A tryptophan on a helix of the EthD protein marked the site studied here. Charged residues lay along the same helix, and a separate stretch of mostly small, nonpolar residues, ending in a phenylalanine, completed the surface. The binder was a 114-residue nanobody (VHH).

Target sequence: MDHASTGLLIVTTTPAPGVSEPDFHRWYDEVHVPELRQRVPGIESVERYRGSDAEHPTRFVAVYRISRPANDVLADMRTPGVPGAAAFVDVAAHPPVIAGFDAIG

Starting nanobody: QVQLVESGGGLVQAEGSLRLSCLVSGDGFRIAILGWYRQAPGKQREFVARILTPTYIKYADSVRGRFTISKDNSKKTLYLQMGSLQPEDTAVYYCRLFRGKSYWGQGTQVTVSS

Here is the predicted structure of the unmutated complex.
Amino acid sequence: MDHASTGLLIVTTTPAPGVSEPDFHRWYDEVHVPELRQRVPGIESVERYRGSDAEHPTRFVAVYRISRPANDVLADMRTPGVPGAAAFVDVAAHPPVIAGFDAIG
Amino acid sequence: QVQLVESGGGLVQAEGSLRLSCLVSGDGFRIAILGWYRQAPGKQREFVARILTPTYIKYADSVRGRFTISKDNSKKTLYLQMGSLQPEDTAVYYCRLFRGKSYWGQGTQVTVSS
Repeated sequence: MDHASTGLLIVTTTPAPGVSEPDFHRWYDEVHVPELRQRVPGIESVERYRGSDAEHPTRFVAVYRISRPANDVLADMRTPGVPGAAAFVDVAAHPPVIAGFDAIG
Repeated sequence: QVQLVESGGGLVQAEGSLRLSCLVSGDGFRIAILGWYRQAPGKQREFVARILTPTYIKYADSVRGRFTISKDNSKKTLYLQMGSLQPEDTAVYYCRLFRGKSYWGQGTQVTVSS
């Protein structure tokens, strides 16, 4: 029986106070995602989106397409990489929201 | 294109101090993970220190309290202030920048005499 698991991680973040939006995106795309992909097996792609909610104008979403069970990928993401992603991500007023989803079937 | 040039190595007496510099070419210095590694004769390259921002720093246990990593975004320069140097700190020290991939300098020799 050969059945590949597929799923999503949906990660909502807000830039940390004092971080410019261009620096946040460059860090996310050029540093954060590459570091995760080197450390965490099963990240197939990452797409990034700006929130459309006018009440949260600096809220951004990363959608990770994954090829392992979502809870296993989440556990690997918690393994320490470079300390201080909180230097670029608000962890206080608008902390990250992370949700994992496994494909139905 | 990213290039890293280390400087500041040399011969220093035990208990002495030395400051290493790493000049980084290219843009994006502010957002990169920057670090120092070292390789002693006959040993594998080992982690020394890394910095993302001035408040987000990690040190190897063997150098904590003696070494200080810092950076100057305007000069695109990474520093390692090494104090209370001992003979076991003798090694080639390498600058590393991570942004999409790792970039390495050529290394600078630090020799600590007793």

All structures and binding outcomes were computed predictions, and none was measured. Numbering is sequential along each chain, with no antibody scheme applied. Each design was made from, and compared with, the best one so far, termed the incumbent.

## Design 1: CDR1 and CDR3

Grafting I31W+I33L+F98H onto the starting nanobody greatly loosened its predicted grip. In CDR1, I31 had rested against target R26, W27 and F88, and I33 against target V31 and V82. In CDR3, F98 had covered target P34, E35 and Q38. The variant could not be placed reliably, so the bulk of tryptophan, the altered branching of leucine and the polarity of histidine all remained possible causes.

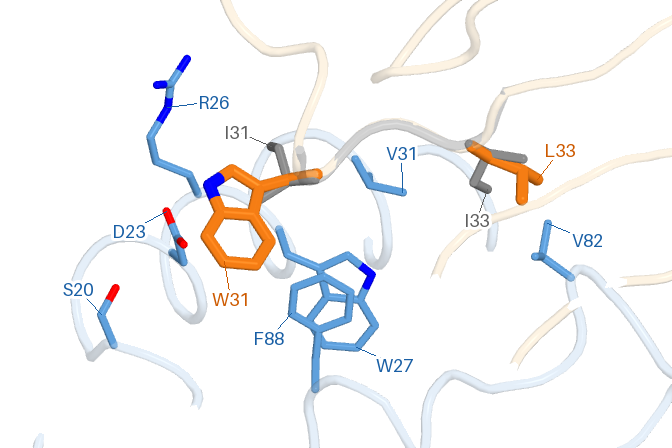
I31W and I33L are laid onto the starting pose near target W27, V31 and F88, with old side chains gray, new ones orange and target residues blue. Only one of the repeated predictions is pictured each time, with dashes for its possible hydrogen bonds; some don't hold up in repeat predictions, and the text doesn't count them.

## Design 2: Two leucines and a serine

With the incumbent as the baseline, A32S+I33L+F98L sharply lowered predicted affinity. Binder A32 had only grazed target V31, whereas I33 and F98 had made fuller contacts. No dependable pose emerged. Both leucines preserved hydrophobicity, which hinted that shape also mattered, although the serine could have contributed.

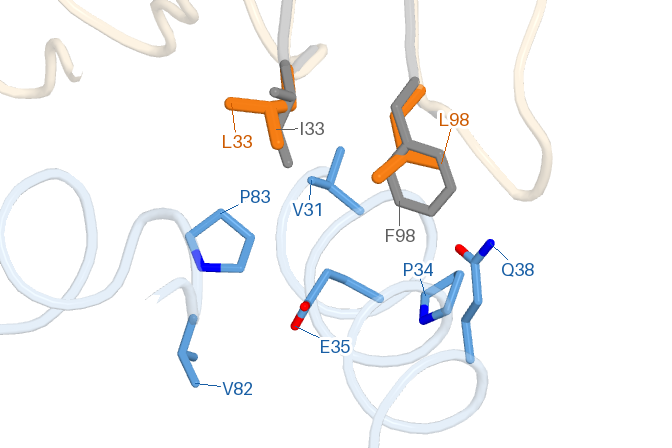
F98L and I33L are shown with target V31, P34, E35 and V82.

## Design 3: CDR2 and CDR3

Carrying R50T+Y56F+F98N, the binder was severely impaired in modelled binding relative to the incumbent. In CDR2, R50 had leaned on target V82, and Y56 on target P83, G84, A86 and A87. Y56F removed only a hydroxyl, while the other substitutions discarded much more packing surface, but without a trustworthy pose their effects could not be traced.

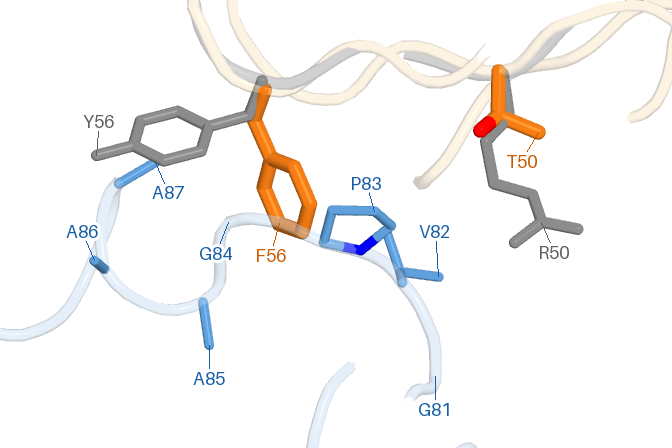
Y56F and R50T are laid onto the incumbent's pose beside target residues G81 to A87.

## Design 4: Positions 56, 99 and 102

With Y56D+R99Y+S102N, the binder formed a stronger predicted interaction than the incumbent did. D56 traded the tyrosine's broad packing for a hydrogen bond to the backbone of target G84. In CDR3, Y99 still lay against target E30 and V31, giving up a salt bridge to E30 but removing a positive charge from beside target R26. N102 brushed target Q38, where serine had made no lasting contact.

Elsewhere, binder I33 and R50 gained contact with target P83, while binder D27 lost its salt bridge to target R26 and binder I31 lost target F88. The backbone bond and the charge relief at position 99 may have outweighed these losses, though neither was isolated. All three substitutions were carried forward.

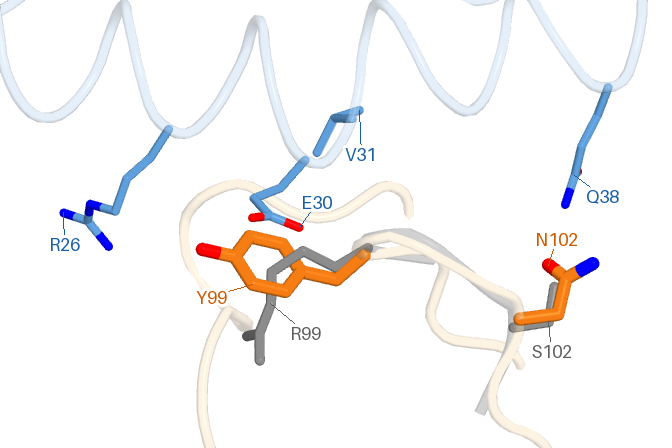
R99Y and S102N are shown with target R26, E30, V31 and Q38.

## Design 5: Positions 33, 98 and 99

Applied to the new incumbent, I33T+F98Y+Y99R was predicted to be highly detrimental to binding. I33 had touched target V31 and P83, and F98 target V31, P34, E35 and Q38. The variant had no reliable pose. Since arginine at 99 had been accommodated in the starting complex, the hydroxyls added at two nonpolar positions seemed the likelier cause.

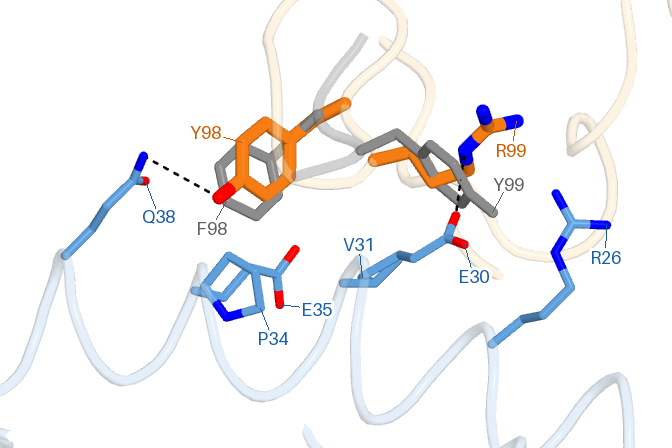
F98Y and Y99R are shown along the target helix from R26 to Q38.

## Design 6: Positions 52, 53 and 100

Grafting L52V+T53W+G100R onto the incumbent greatly improved its computed grip. In CDR2, T53 had scarcely reached target A87, whereas W53 spanned target D23, A87 and F88, its broad ring linking both parts of the site. V52 retained the leucine's contacts with target P83 and F88 and added G84. In CDR3, R100 kept the glycine's backbone hydrogen bond to target E30 and added packing and a salt bridge to that residue.

Binder I31 also gained target V31 and F88, although binder F98 lost target Q38. Greater burial and the new charge pair plausibly shared the credit, and all three substitutions entered the incumbent.

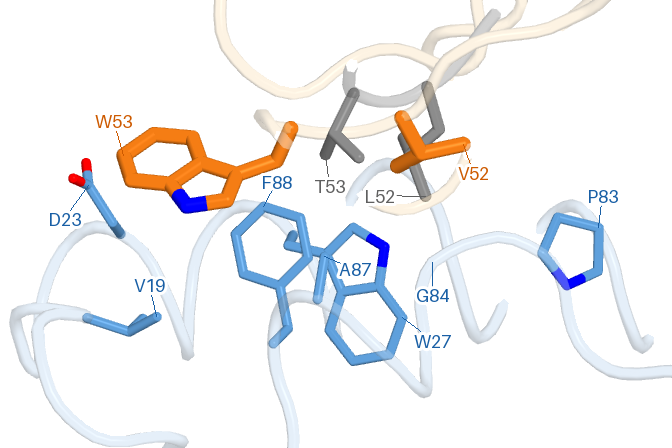
L52V and T53W are shown with target D23, P83, G84, A87 and F88.

## Design 7: Two threonines and a tryptophan

Against this new baseline, I31T+V52T+Y99W markedly reduced predicted affinity. I31 and V52 had both contacted target F88, and Y99 had by now formed a hydrogen bond to target R26. No credible pose was found. Threonine may have been too polar beside the target's phenylalanine, and tryptophan lacked the tyrosine's hydroxyl.

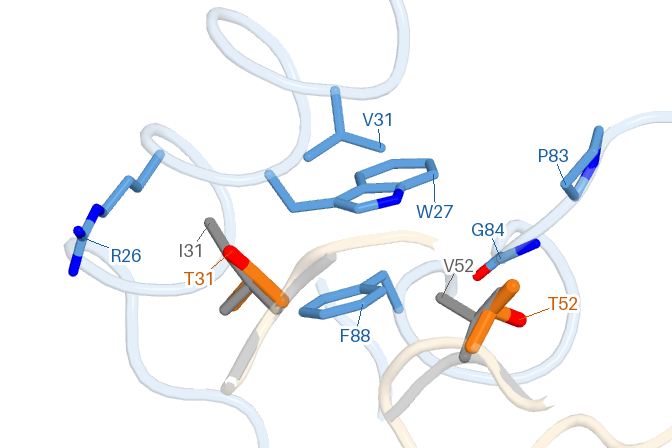
I31T and V52T are laid onto the incumbent's pose near target W27, V31, P83 and F88.

## Design 8: Positions 30, 31 and 99

Carrying R30K+I31Y+Y99S, the binder was predicted to bind less well than the incumbent. K30 preserved the arginine's salt bridge to target D23. Y31 kept target R26, W27 and F88 and hydrogen-bonded to D23, but lost V31. S99 merely skimmed target E30 and V31 and made no bond to R26. The salt bridge from binder R100 and the hydrogen bond from N102 to target Q38 also disappeared, suggesting a general slackening of CDR3 along the helix.

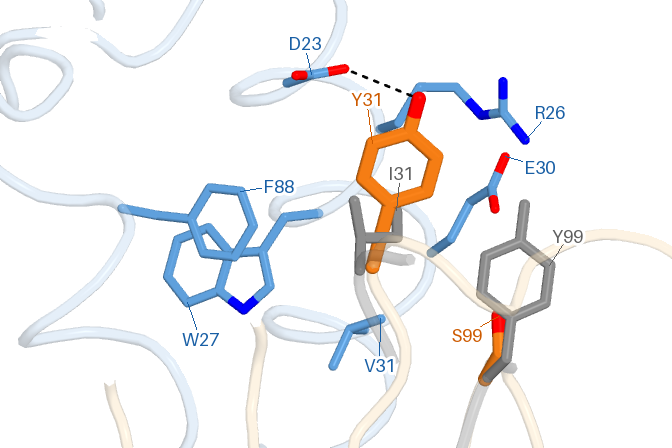
I31Y and Y99S are shown with target D23, R26, W27, E30 and V31.

## Design 9: Three smaller residues

With D27S+A32G+F98I, the modelled interaction was far weaker than the incumbent's. S27 lost the salt bridge to target R26 that D27 had recovered in the incumbent, while G32, like alanine, only grazed target V31. I98 retained target E35 but no longer reached V31 or P34. The missing charge pair, the missing ring or both could have explained the decline.

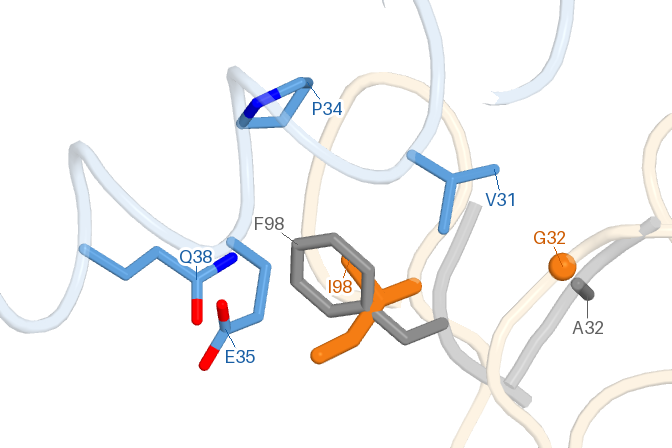
F98I and A32G are shown with target V31, P34, E35 and Q38.

## Design 10: Three aliphatic positions

I31G+I33P+V52I was predicted to be very harmful to binding. The original residues had together covered target R26, W27, V31, P83, G84 and F88, and the variant could not be positioned with confidence. Glycine removed a central side chain and proline may have distorted CDR1, both more drastic changes than the extra carbon at 52.

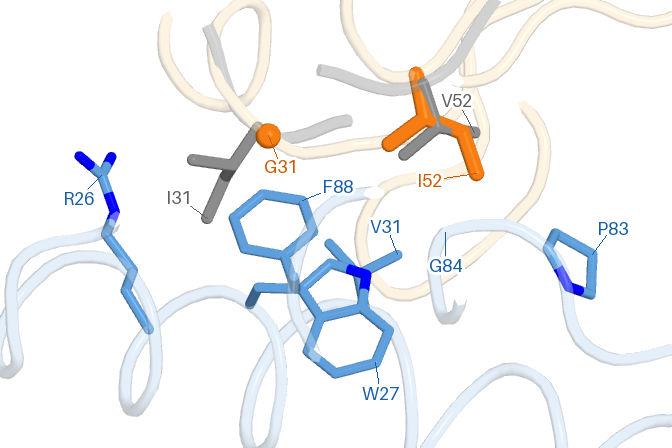
V52I and I31G are laid onto the incumbent's pose near target W27, V31, P83 and F88.

## Design 11: Positions 30, 98 and 99

Introducing R30Y+F98L+Y99F into the incumbent substantially loosened its predicted hold. Y30 reduced the salt bridge with target D23 to a glancing contact. L98 kept target V31 and E35 but lost P34. F99 lay against target R26 and E30, without the tyrosine's hydrogen bond or its contact with V31. Each position gave something up, so none could be singled out.

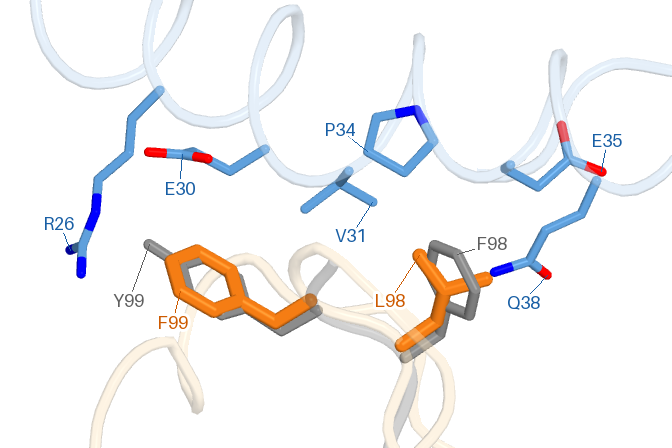
F98L and Y99F are shown with target R26, E30, V31, P34 and E35.

## Design 12: All three loops

Relative to the incumbent, G28D+T55V+F98Y greatly lowered computed affinity. G28 had made no stable contact and T55 had only brushed target A87, leaving F98 as the one closely packed residue altered. No reliable pose resulted. The added hydroxyl may have fitted poorly, although replacing a glycine could also have strained CDR1.

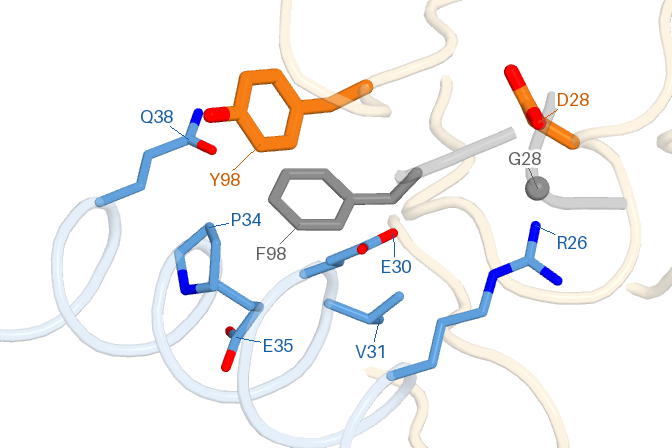
F98Y and G28D are shown with target R26, V31, P34 and E35.

## Design 13: Positions 28, 52 and 100

Carrying G28E+V52L+R100L, the binder was strongly impaired in predicted binding. Its placement was uncertain, but leucine at 100 could not have formed the salt bridge to target E30. Earlier incumbents had adopted a pose with L52 and without that bridge, so the known contacts did not fully explain the loss. Crowding of L52 by W53, or the replacement of G28, may have contributed.

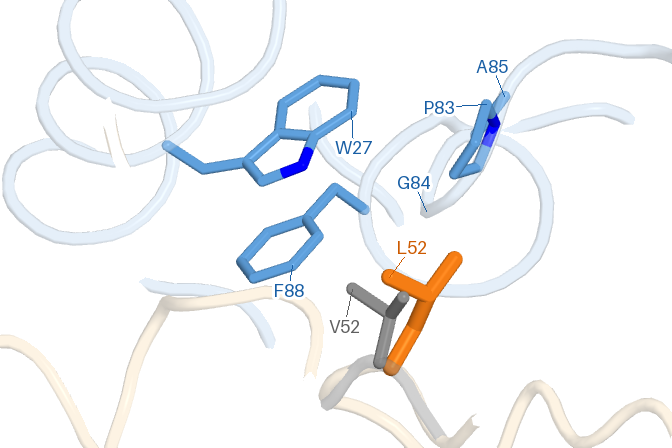
V52L is laid onto the incumbent's pose near target W27, P83, G84 and F88.

## Design 14: Positions 33, 50 and 98

With I33V+R50K+F98Y, the binder formed a much weaker computed interaction than the incumbent. I33 and R50 had both rested on target P83, and I33 and F98 on target V31. Although each substitution was chemically conservative, no convincing pose remained, suggesting that this region required a close steric fit.

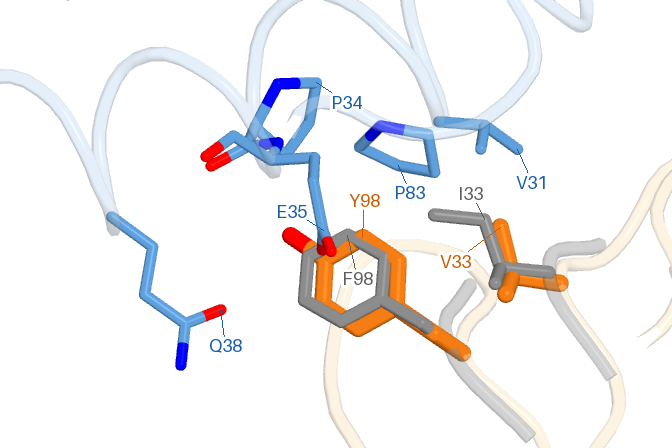
F98Y and I33V are shown with target V31, P34, E35 and P83.

## Design 15: Positions 53, 99 and 100

Applied to the incumbent, W53T+Y99R+R100G was predicted to be detrimental to binding. T53 retained target A87 but lost D23 and F88, and G100 kept only the backbone bond to target E30. R99 supplied a replacement salt bridge to target E30, yet brought its charge close to target R26. Position 100 therefore appeared the better place for arginine, though the loss of W53 confounded the comparison.

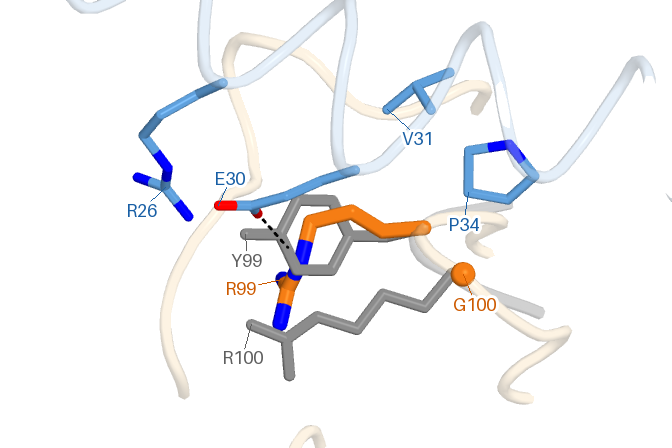
Y99R and R100G are shown with target R26, E30, V31 and P34.

## Design 16: Two asparagines and a tyrosine

Grafting I33N+F98N+R100Y onto the incumbent severely weakened its modelled grip. Polar amides replaced two hydrophobic side chains that had shared target V31, and tyrosine removed the charge paired with target E30. These were plausible causes, but there was no dependable pose against which to check them.

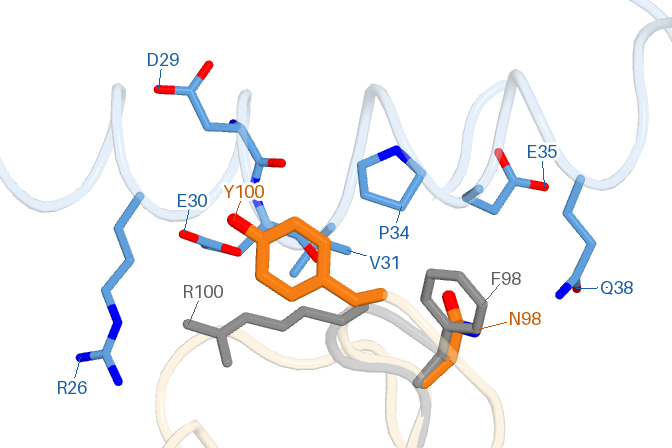
R100Y and F98N are laid onto the incumbent's pose near target E30, V31, P34 and E35.

## Design 17: Positions 53, 56 and 99

With the incumbent as the baseline, W53T+D56Y+Y99R lowered predicted affinity. T53 again reached only target A87, Y56 lay on target P83 and G84 without the backbone hydrogen bond, and R99 again paired with target E30 while approaching R26. Because binder R100 was retained, the decline indicated that W53, D56 and Y99 had value as a group.

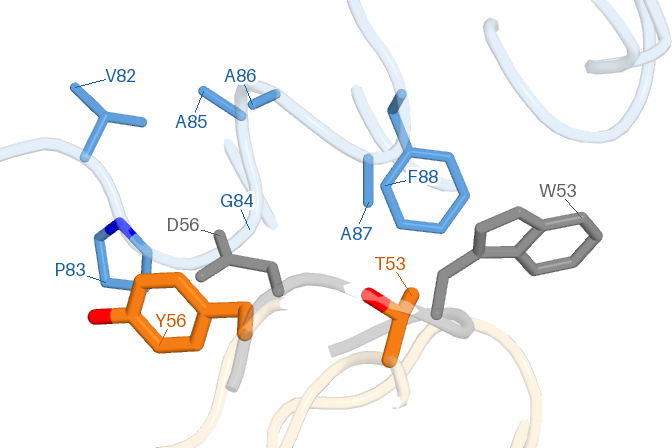
D56Y and W53T are shown with target P83, G84, A87 and F88.

## Requirements of the site

Design 6 was the best overall. It carried L52V+T53W+Y56D+R99Y+G100R+S102N, had a confidently modelled interface and was predicted to bind far better than the starting nanobody.

Final sequence: QVQLVESGGGLVQAEGSLRLSCLVSGDGFRIAILGWYRQAPGKQREFVARIVWPTDIKYADSVRGRFTISKDNSKKTLYLQMGSLQPEDTAVYYCRLFYRKNYWGQGTQVTVSS

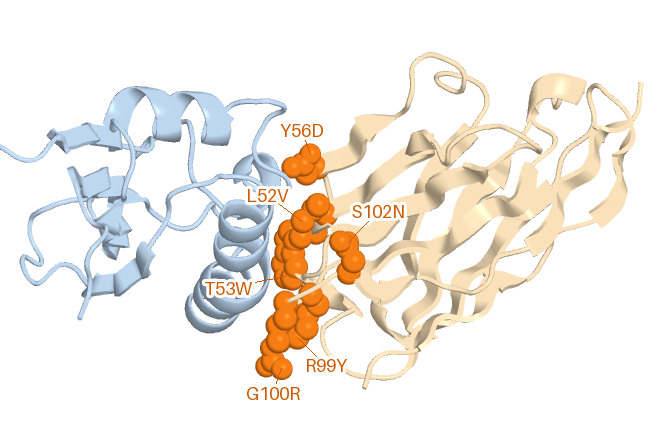
The final complex is shown with the target pale blue, the binder pale orange and the side chains that differ from the start as orange spheres.

The predictions favored a hydrophobic centre of binder I31, I33 and F98 around target V31, with I31 extending to target W27 and F88, I33 to target P83, and F98 to target P34 and E35. In CDR2 they favored a compact V52 beside a large aromatic W53 over target F88, together with a hydrogen-bond acceptor, D56, facing the backbone of target G84. Along the helix, the preferred binder paired D27 and Y99 with target R26, R30 with target D23, and R100 with target E30.

Because substitutions always came in groups, these preferences remained inferences. Every design that replaced F98 or I33 fared far worse in the predictions, even with close analogues, and none that replaced I31 improved. The computed outcomes thus favored keeping the shape and nonpolar character of those three side chains and preserving the surrounding charge pairs, while avoiding polar residues in the centre and a positive charge at binder position 99, beside target R26.